# Side-chain changes in a minibinder against a bacterial HAD family hydrolase

The starting design is a 73-residue minibinder that lays a short strand along the edge of a sheet in its target, a bacterial HAD family hydrolase, with helices and loops making contact alongside. All structures and outcomes here come from a prediction model, and real binding may differ.

Target sequence: MGSRILFSLDIDGTLEIGDPAGPITLTQVRELINRRCIVGSSSDRVIAEQRAMWEKHRIPVHFVAHKHRLDETQSNFQHLDRYIHIGDTDVDKRYAELHGFEFFCPEEFCSISH

Starting binder: PEPDVTLEEIEAYVDSLPEDEGEGIEVNAEAFFELYADYSRPQLLREAYQYARGMSKYKRQARELVEALKERL

Here is the predicted structure of the unmutated complex.
């Protein structure tokens, strides 16, 4: 019935809590989780820092990952209908395209959400 | 119909994996299993087995998956 979608989110330049801050709010992240999407972060930040960030904000994301290893993210969550990576840089786009992820800029996601 | 998967089969699979370190992803198994809170036990075990097979490079995390699964059964 519903599509099973994975959202891989960059942090810096993408999430409101990133440095620099981006346009995707934590409320929007919680909404994705409430819709039963698989949601996590894929960033250049080290894994422990990403985990601590989500724990600080009490958001039970499904994964934290390195942005250059979207292939490992896909292998851990197989047989989904869509794999989406959202990030603000050309590096995000390149890694998404390399591993068959759909790519969106953070501004594109927010315009769909509102 | 597809054959049922038992917890013992999942444990045996995970125990057979080689040790591995230095991973590019950390999975929150408890959050993941909340996605399947309304599944029957056979469906949950099947999903858990498919997930564990995707984690073959990550034996330590696959063991954490099994422990989280046990708490839900």
């Amino acid at each position: 019935m519903g599509s099973r979608i994975l959202f891989s989110l960059d942090i810096d330049g993408t999430l409101e809590i990133g440095d620099p801050a981006g346009p995707i709010t934590l409320t929007q992240v919680r909404e994705l989780i409430n819709r039963r999407c698989i949601v996590g972060s894929s960033s250049d930040r080290v894994i422990a820092e990403q985990r601590a960030m989500w724990e600080k904000h009490r958001i039970p994301v499904h994964f934290v990952a390195h942005k250059h290893r979207l292939d490992e993210t896909q292998s851990n969550f197989q047989h989904l209908d869509r794999y989406i990576h959202i990030g603000d840089t050309d590096v995000d786009k390149r890694y998404a395209e390399l591993h068959g992820f759909e790519f969106f800029c953070p501004e594109e996601f927010c315009s769909i959400s509102h | 119909p597809e054959p049922d998967v038992t917890l013992e089969e999942i444990e045996a699979y995970v125990d057979s994996l080689p040790e591995d370190e230095g991973e590019g992803i950390e999975v929150n198994a408890e959050a993941f299993f909340e996605l399947y809170a309304d599944y029957s036990r056979p469906q949950l075990l099947r999903e858990a087995y498919q997930y564990a097979r995707g984690m073959s490079k990550y034996k330590r995390q696959a063991r954490e998956l099994v422990e989280a699964l046990k708490e839900r059964l």

Main-chain hydrogen bonds join binder G24, E26 and N28 to target H66, V64 and H62, respectively. Along this stretch, binder I25 sits among target F63, A65, T73 and N76, while binder E26 forms a salt bridge with target R51. Binder V27, F32 and Y51 gather around target F77.

On one flank, binder L35 rests against target R36, I38 and H62, and binder D38 and E47 pair with target R36 and R4, respectively. On the other, binder Y58 hydrogen-bonds to target E72. Each mutant is made from, and compared with, the reference: the leading design at that point, initially this one.

## Q to N at position 50

Binder Q50, in the third helix, only grazes target H79. Changing it to N keeps the amide but shortens the side chain by one carbon.

The result is a predicted loss, and the reference stays. The model cannot place this mutant with confidence, so there are no new contacts to read. Asparagine generally suits a helix less well than glutamine, which may matter more than the faint contact.

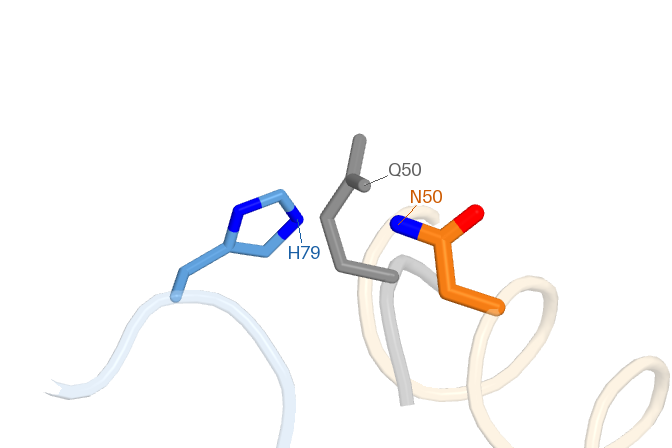
Q to N at binder position 50 beside target H79, with the old side chain in gray, the new one in orange and target residues in blue. Only one of the repeated predictions is pictured each time, with dashes for its possible hydrogen bonds; only those that persist from model to model count as bonds in the text.

## A to R at position 37

Binder A37 lies in the loop after the second helix and just brushes target R36. The mutation puts a long, positive side chain there.

This gives a predicted gain, and the mutant becomes the reference. The new R37 sits close to the like charge of target R36, and the hydrogen bond from the binder's L35 backbone to that residue disappears. Both would ordinarily count against it, so the contacts do not explain the gain.

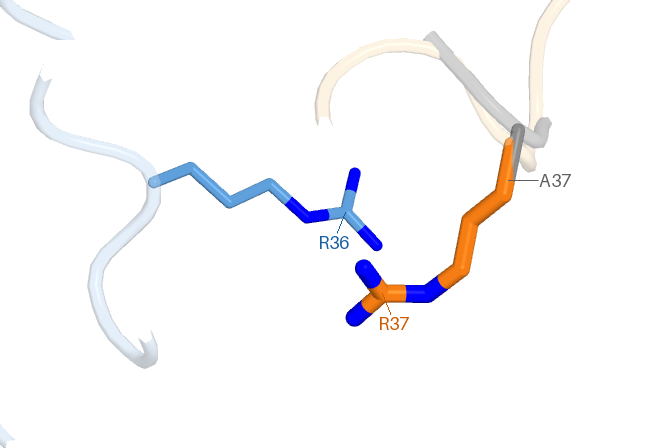
A to R at binder position 37, with target R36.

## E to T at position 26

On the binder's strand, E26 lies against target I47 and R51, forms a salt bridge with R51 and pairs its backbone with V64. Threonine is shorter and neutral, and generally comfortable in strands.

A predicted loss follows, so E26 stays. T26 keeps the backbone bond and still touches R51, but the salt bridge and I47 contact go, along with the bond between binder G24 and target H66. Suiting the strand is apparently not enough without glutamate's reach and charge.

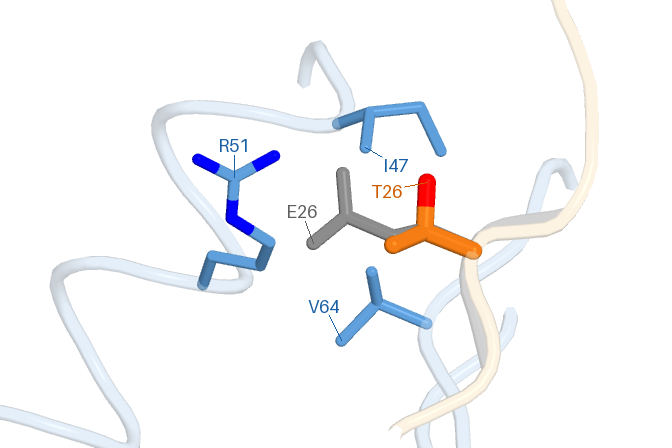
E to T at binder position 26, with target I47, R51 and V64.

## R to F at position 37

Binder R37 sits near the positive charge of target R36. Phenylalanine replaces it with a neutral aromatic ring.

The predicted loss is large, and arginine is kept. No reliable arrangement of the complex emerges. Removing a like-charge pair is evidently no guarantee of improvement; perhaps a bulky hydrophobic ring suits this loop poorly.

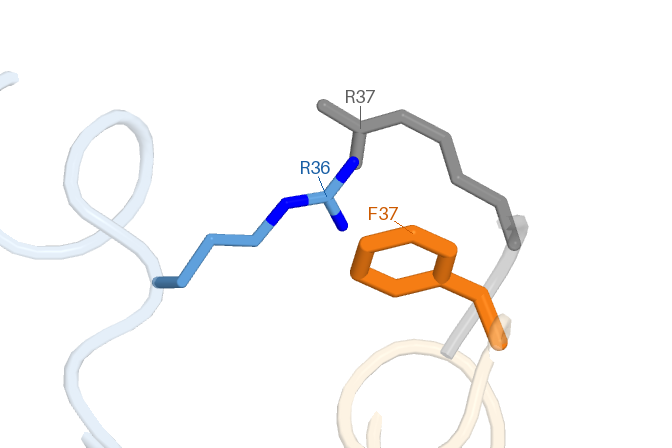
R to F at binder position 37, with target R36.

## Y to K at position 39

In the same binder loop, Y39 leans on target M1. The mutation exchanges its ring for a flexible, positively charged chain.

Here the model returns a large predicted loss, leaving the reference unchanged. The mutant's position on the target is uncertain. Lysine probably makes a poorer partner for methionine, and it adds positive charge to a loop already near target R36.

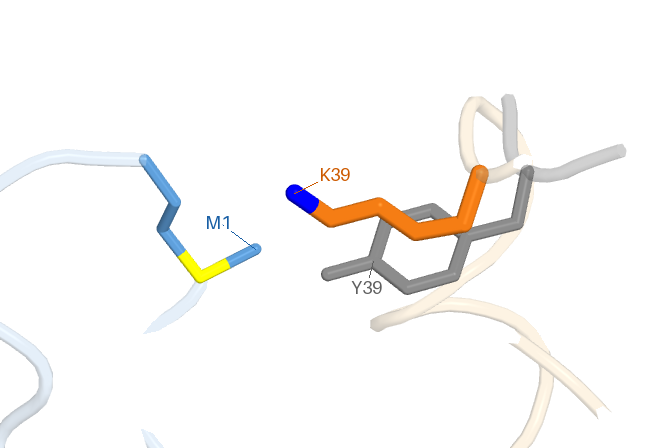
Y to K at binder position 39, with target M1.

## L to Y at position 35

Binder L35, in the second helix, nestles against target R36, I38 and H62. Tyrosine is larger and flatter, with a polar tip.

It comes out as a predicted loss and is not kept. Y35 retains only the I38 contact. Binder E23 picks up contacts with target I47 and H66, including a hydrogen bond to H66, but the backbone bond from binder G24 to H66 is lost. Binder E26 also stops lying against target R51, and binder A31 leaves target P60. The spread of changes suggests that the ring fits poorly and shifts the binder.

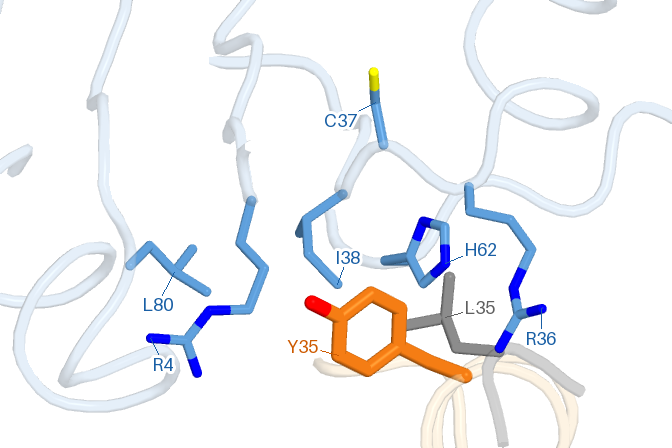
L to Y at binder position 35, with target R4, R36, C37, I38, H62 and L80.

## I to A at position 25

Binder I25 points from its strand into the space between target F63, A65, T73 and N76. Alanine trims it to a methyl group.

This brings a large predicted loss, so the reference holds. The model no longer settles on a way to dock the binder. Isoleucine probably anchors the strand by filling a space between the target's sheet and helix that alanine would leave empty.

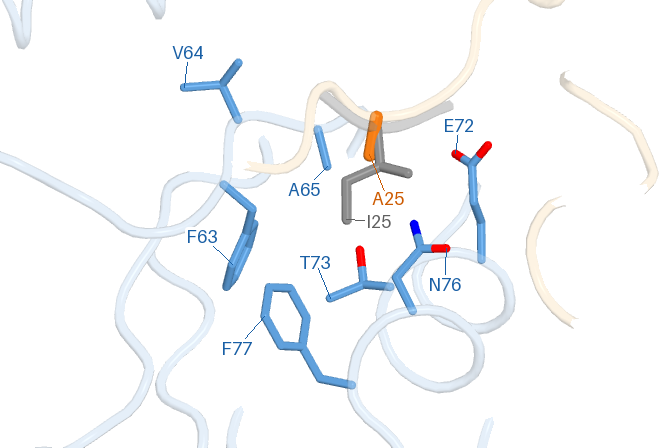
I to A at binder position 25, with target F63, V64, A65, E72, T73, N76 and F77.

## V to S at position 27

Binder V27, on the same face of the strand, contacts target N76 and F77. Serine is smaller and polar.

The mutant shows a large predicted loss and is set aside. Its placement is too uncertain for contacts to be assigned. Serine likely gives up both the hydrophobic cover for F77 and valine's preference for a strand.

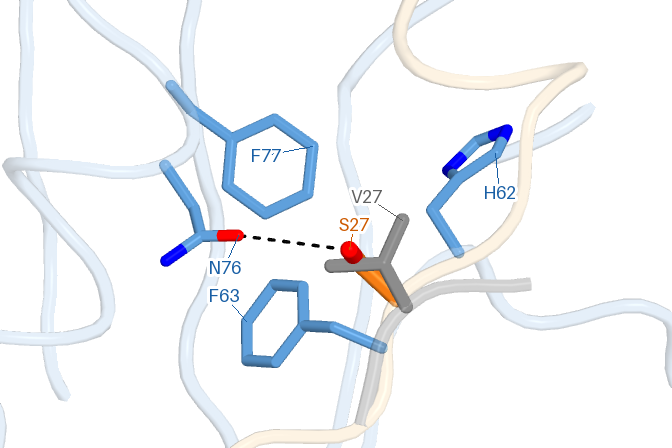
V to S at binder position 27, with target H62, F63, N76 and F77.

## I to K at position 25

This mutation replaces binder I25, seated among target F63, A65, T73 and N76, with a longer chain ending in a positive charge.

A large predicted loss results, and isoleucine remains. There is no trustworthy docked model. Together with alanine, this suggests that length alone cannot replace a branched, nonpolar shape, and burying lysine's charge would add a further cost.

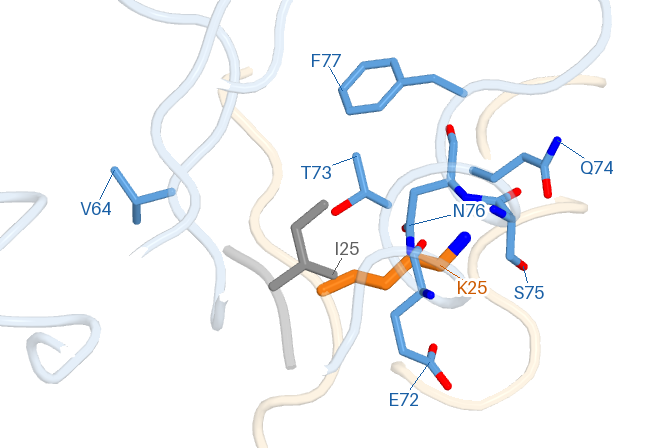
I to K at binder position 25, with the mutant overlaid on the reference's pose and target V64, E72, T73, Q74, S75, N76 and F77 drawn.

## P to Q at position 1 and S to R at position 56

Binder P1 is at the start of the chain, and S56 is in a loop after the third helix. Neither makes a persistent contact with the target.

Together the mutations yield a predicted gain, and both pass into the new reference. Q1 still has no lasting target contact, while R56 lightly touches target S75. That is too little to explain the gain, and neither mutation is tested alone.

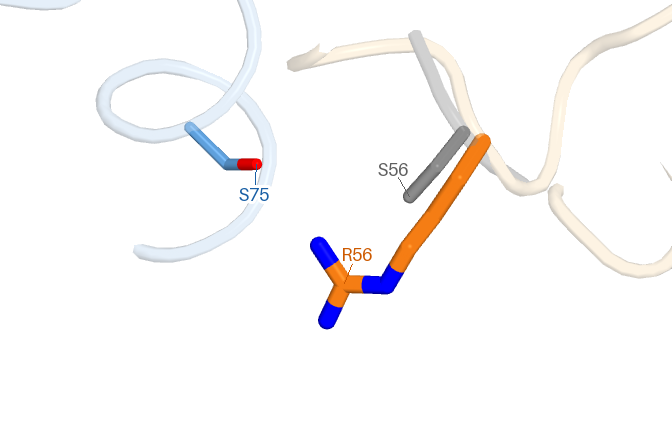
S to R at binder position 56, with target S75.

## G to S at position 24 and Y to H at position 58

Binder G24 makes a backbone hydrogen bond with target H66 just before the strand. Binder Y58 lies against target E72 and hydrogen-bonds to it. This mutant adds a side chain at the first site and shrinks the ring at the second.

The pair produces a large predicted loss, and neither is retained. S24 keeps the backbone bond and adds contact with target R69. H58 loses the hydrogen bond and only skims target E72 and N76, while binder E26 loses its packing against target V64. The shorter reach at 58 or the loss of glycine's flexibility could be responsible, but the two cannot be separated.

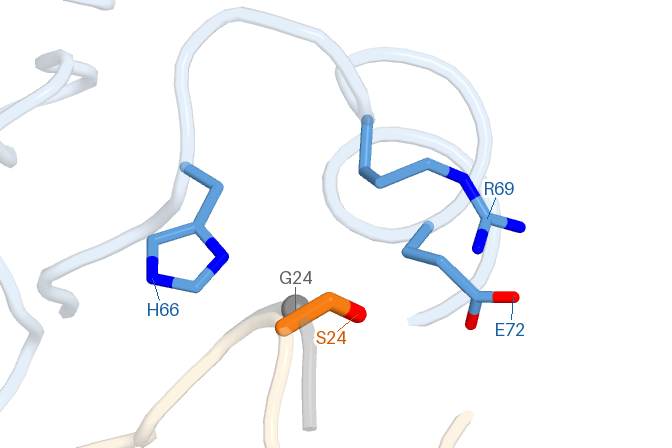
G to S at binder position 24, with target H66, R69 and E72.

## A to L at position 31

Binder A31, in the second helix, sits against target P60 and H62. Leucine adds considerable hydrophobic bulk.

The outcome is a large predicted loss, so alanine stays. The model cannot dock the mutant convincingly. Where even a methyl group reaches the target, there is probably no room for leucine.

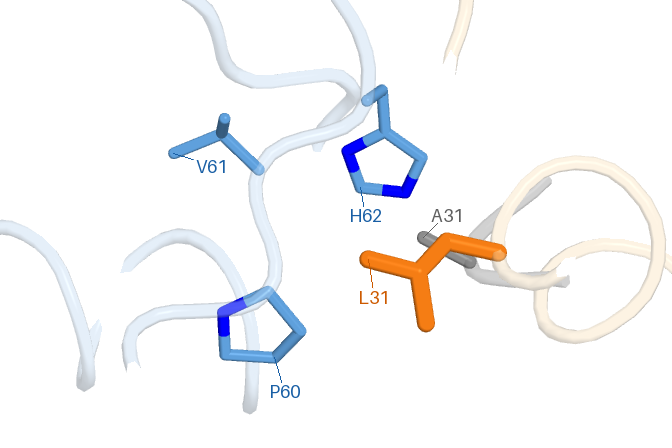
A to L at binder position 31, with target P60, V61 and H62.

## R to N at position 37

Binder R37, the neighbour of target R36, is changed to a short, neutral, polar residue.

This mutant suffers a large predicted loss, and R37 is retained. Its docking is unresolved. Polar asparagine and hydrophobic phenylalanine both fare badly, while the starting alanine supports a defined interface, so no simple rule of size, charge or polarity explains this position.

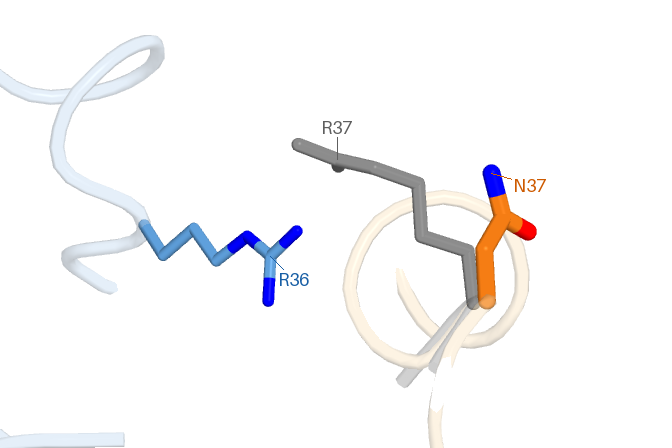
R to N at binder position 37, with the mutant overlaid on the reference's pose and target R36 drawn.

## E to R at position 26 and K to R at position 57

Binder E26 contacts target I47, R51 and V64, with a salt bridge to R51. Binder K57 lies near target R69 and forms a salt bridge with E72. The first mutation reverses a charge and the second preserves one.

Their combined effect is a large predicted loss, and both are dropped. No dependable complex is modelled. An arginine facing target R51 is the natural suspect, consistent with the threonine result, though a contribution from position 57 cannot be excluded.

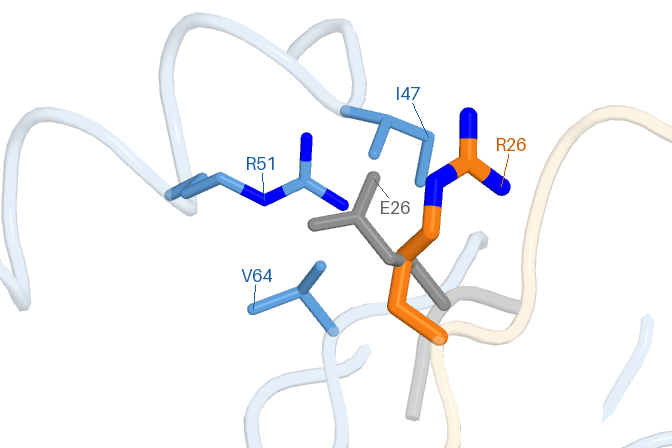
E to R at binder position 26, with target I47, R51 and V64.

## L to F at position 35 and Q to P at position 50

Binder L35 rests on target R36, I38 and H62, and binder Q50 now lies against target H79. The mutant puts a ring at the first site and a proline within the third helix.

With a large predicted loss, it does not replace the reference. The binder's placement is again unreliable. Phenylalanine may fit as poorly as tyrosine seems to, and proline may break the helix; either could account for the result.

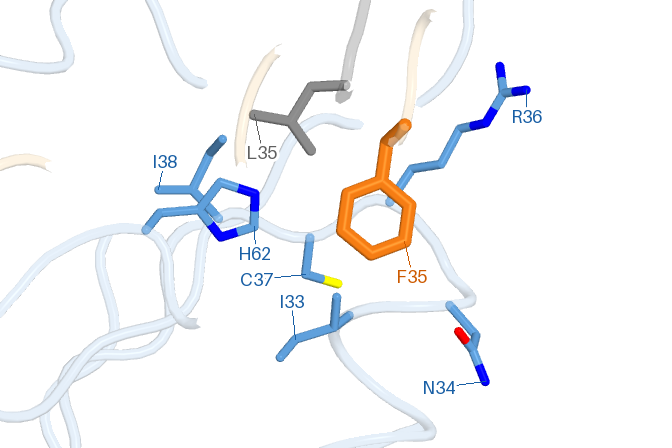
L to F at binder position 35, with target I33, N34, R36, C37, I38 and H62.

## Y to F at position 51

Binder Y51, in the third helix, presses against target N76 and F77. Phenylalanine keeps the ring and removes the hydroxyl.

The predicted gain is large, and this mutant becomes the reference. F51 touches the same target residues, so the contacts alone do not explain it. The tyrosine has no modelled hydrogen bond to the target, and removing its hydroxyl may spare the cost of burying an unpaired polar group.

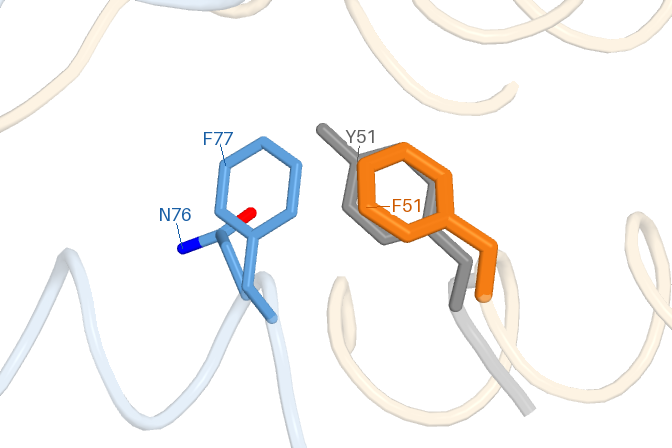
Y to F at binder position 51, with target N76 and F77.

## I to V at position 25

In the current reference, binder I25 contacts target F63, A65, T73, N76 and F77. Valine keeps the branching but has one carbon fewer.

That small change causes a large predicted loss, and I25 is kept. V25 touches target A65, E72 and T73 but no longer reaches F63, N76 or F77. A new hydrogen bond from the binder's G54 backbone to target S75 does not compensate. Alongside alanine and lysine, this suggests that the site needs isoleucine's full nonpolar volume.

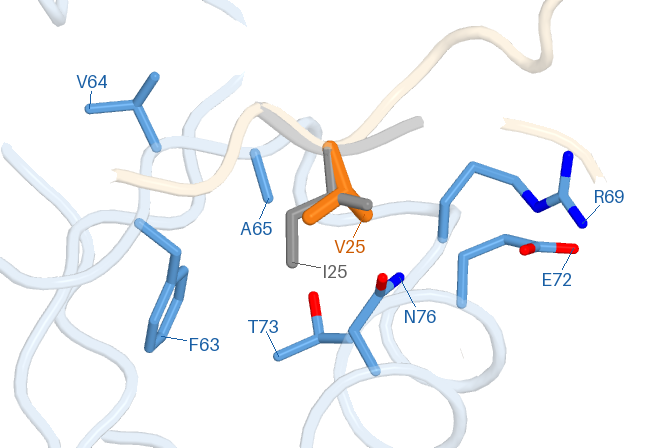
I to V at binder position 25, with target F63, V64, A65, R69, E72, T73 and N76.

## The resulting design

The best design carries P to Q at position 1, A to R at position 37, Y to F at position 51 and S to R at position 56. It shows a large predicted gain over the start, and its interface is modelled with confidence.

Final binder: QEPDVTLEEIEAYVDSLPEDEGEGIEVNAEAFFELYRDYSRPQLLREAYQFARGMRKYKRQARELVEALKERL

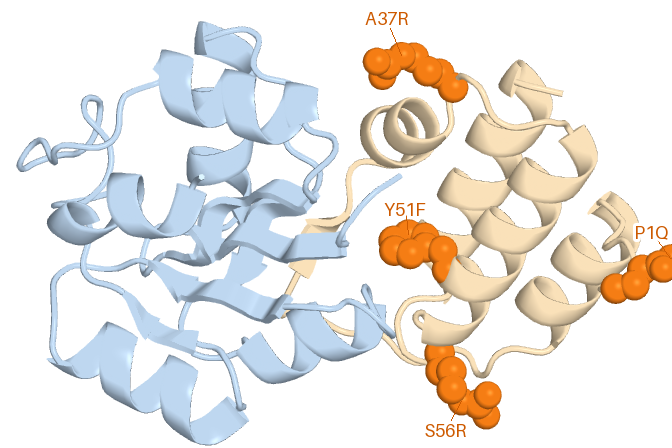
The final complex, with the target in pale blue, the binder in pale orange and side chains that differ from the start as orange spheres.

## What this target wants from a binder

The predictions favor a strand paired with target H62, V64 and H66. On that binder strand they favor isoleucine at 25, a nonpolar valine at 27 against target F77, and glutamate at 26 to meet target R51. Smaller or charged residues at 25, serine at 27 and loss of the acid at 26 are all disfavored.

In the binder's helices, the preference is for a small alanine at 31 and leucine rather than a ring at 35, both against target H62. Phenylalanine is favored over tyrosine at 51, beside target N76 and F77, and glutamine over asparagine at 50.

Around the edge, the model favors tyrosine at binder position 39 against target M1 and, for unclear reasons, arginine at 37. Binder G24 and Y58 are worth keeping, though tested only together, and Q1 and R56 are likewise supported only as a pair. The salt bridges from binder D38 and E47 to target R36 and R4 are present in both the starting and final designs, but remain untested.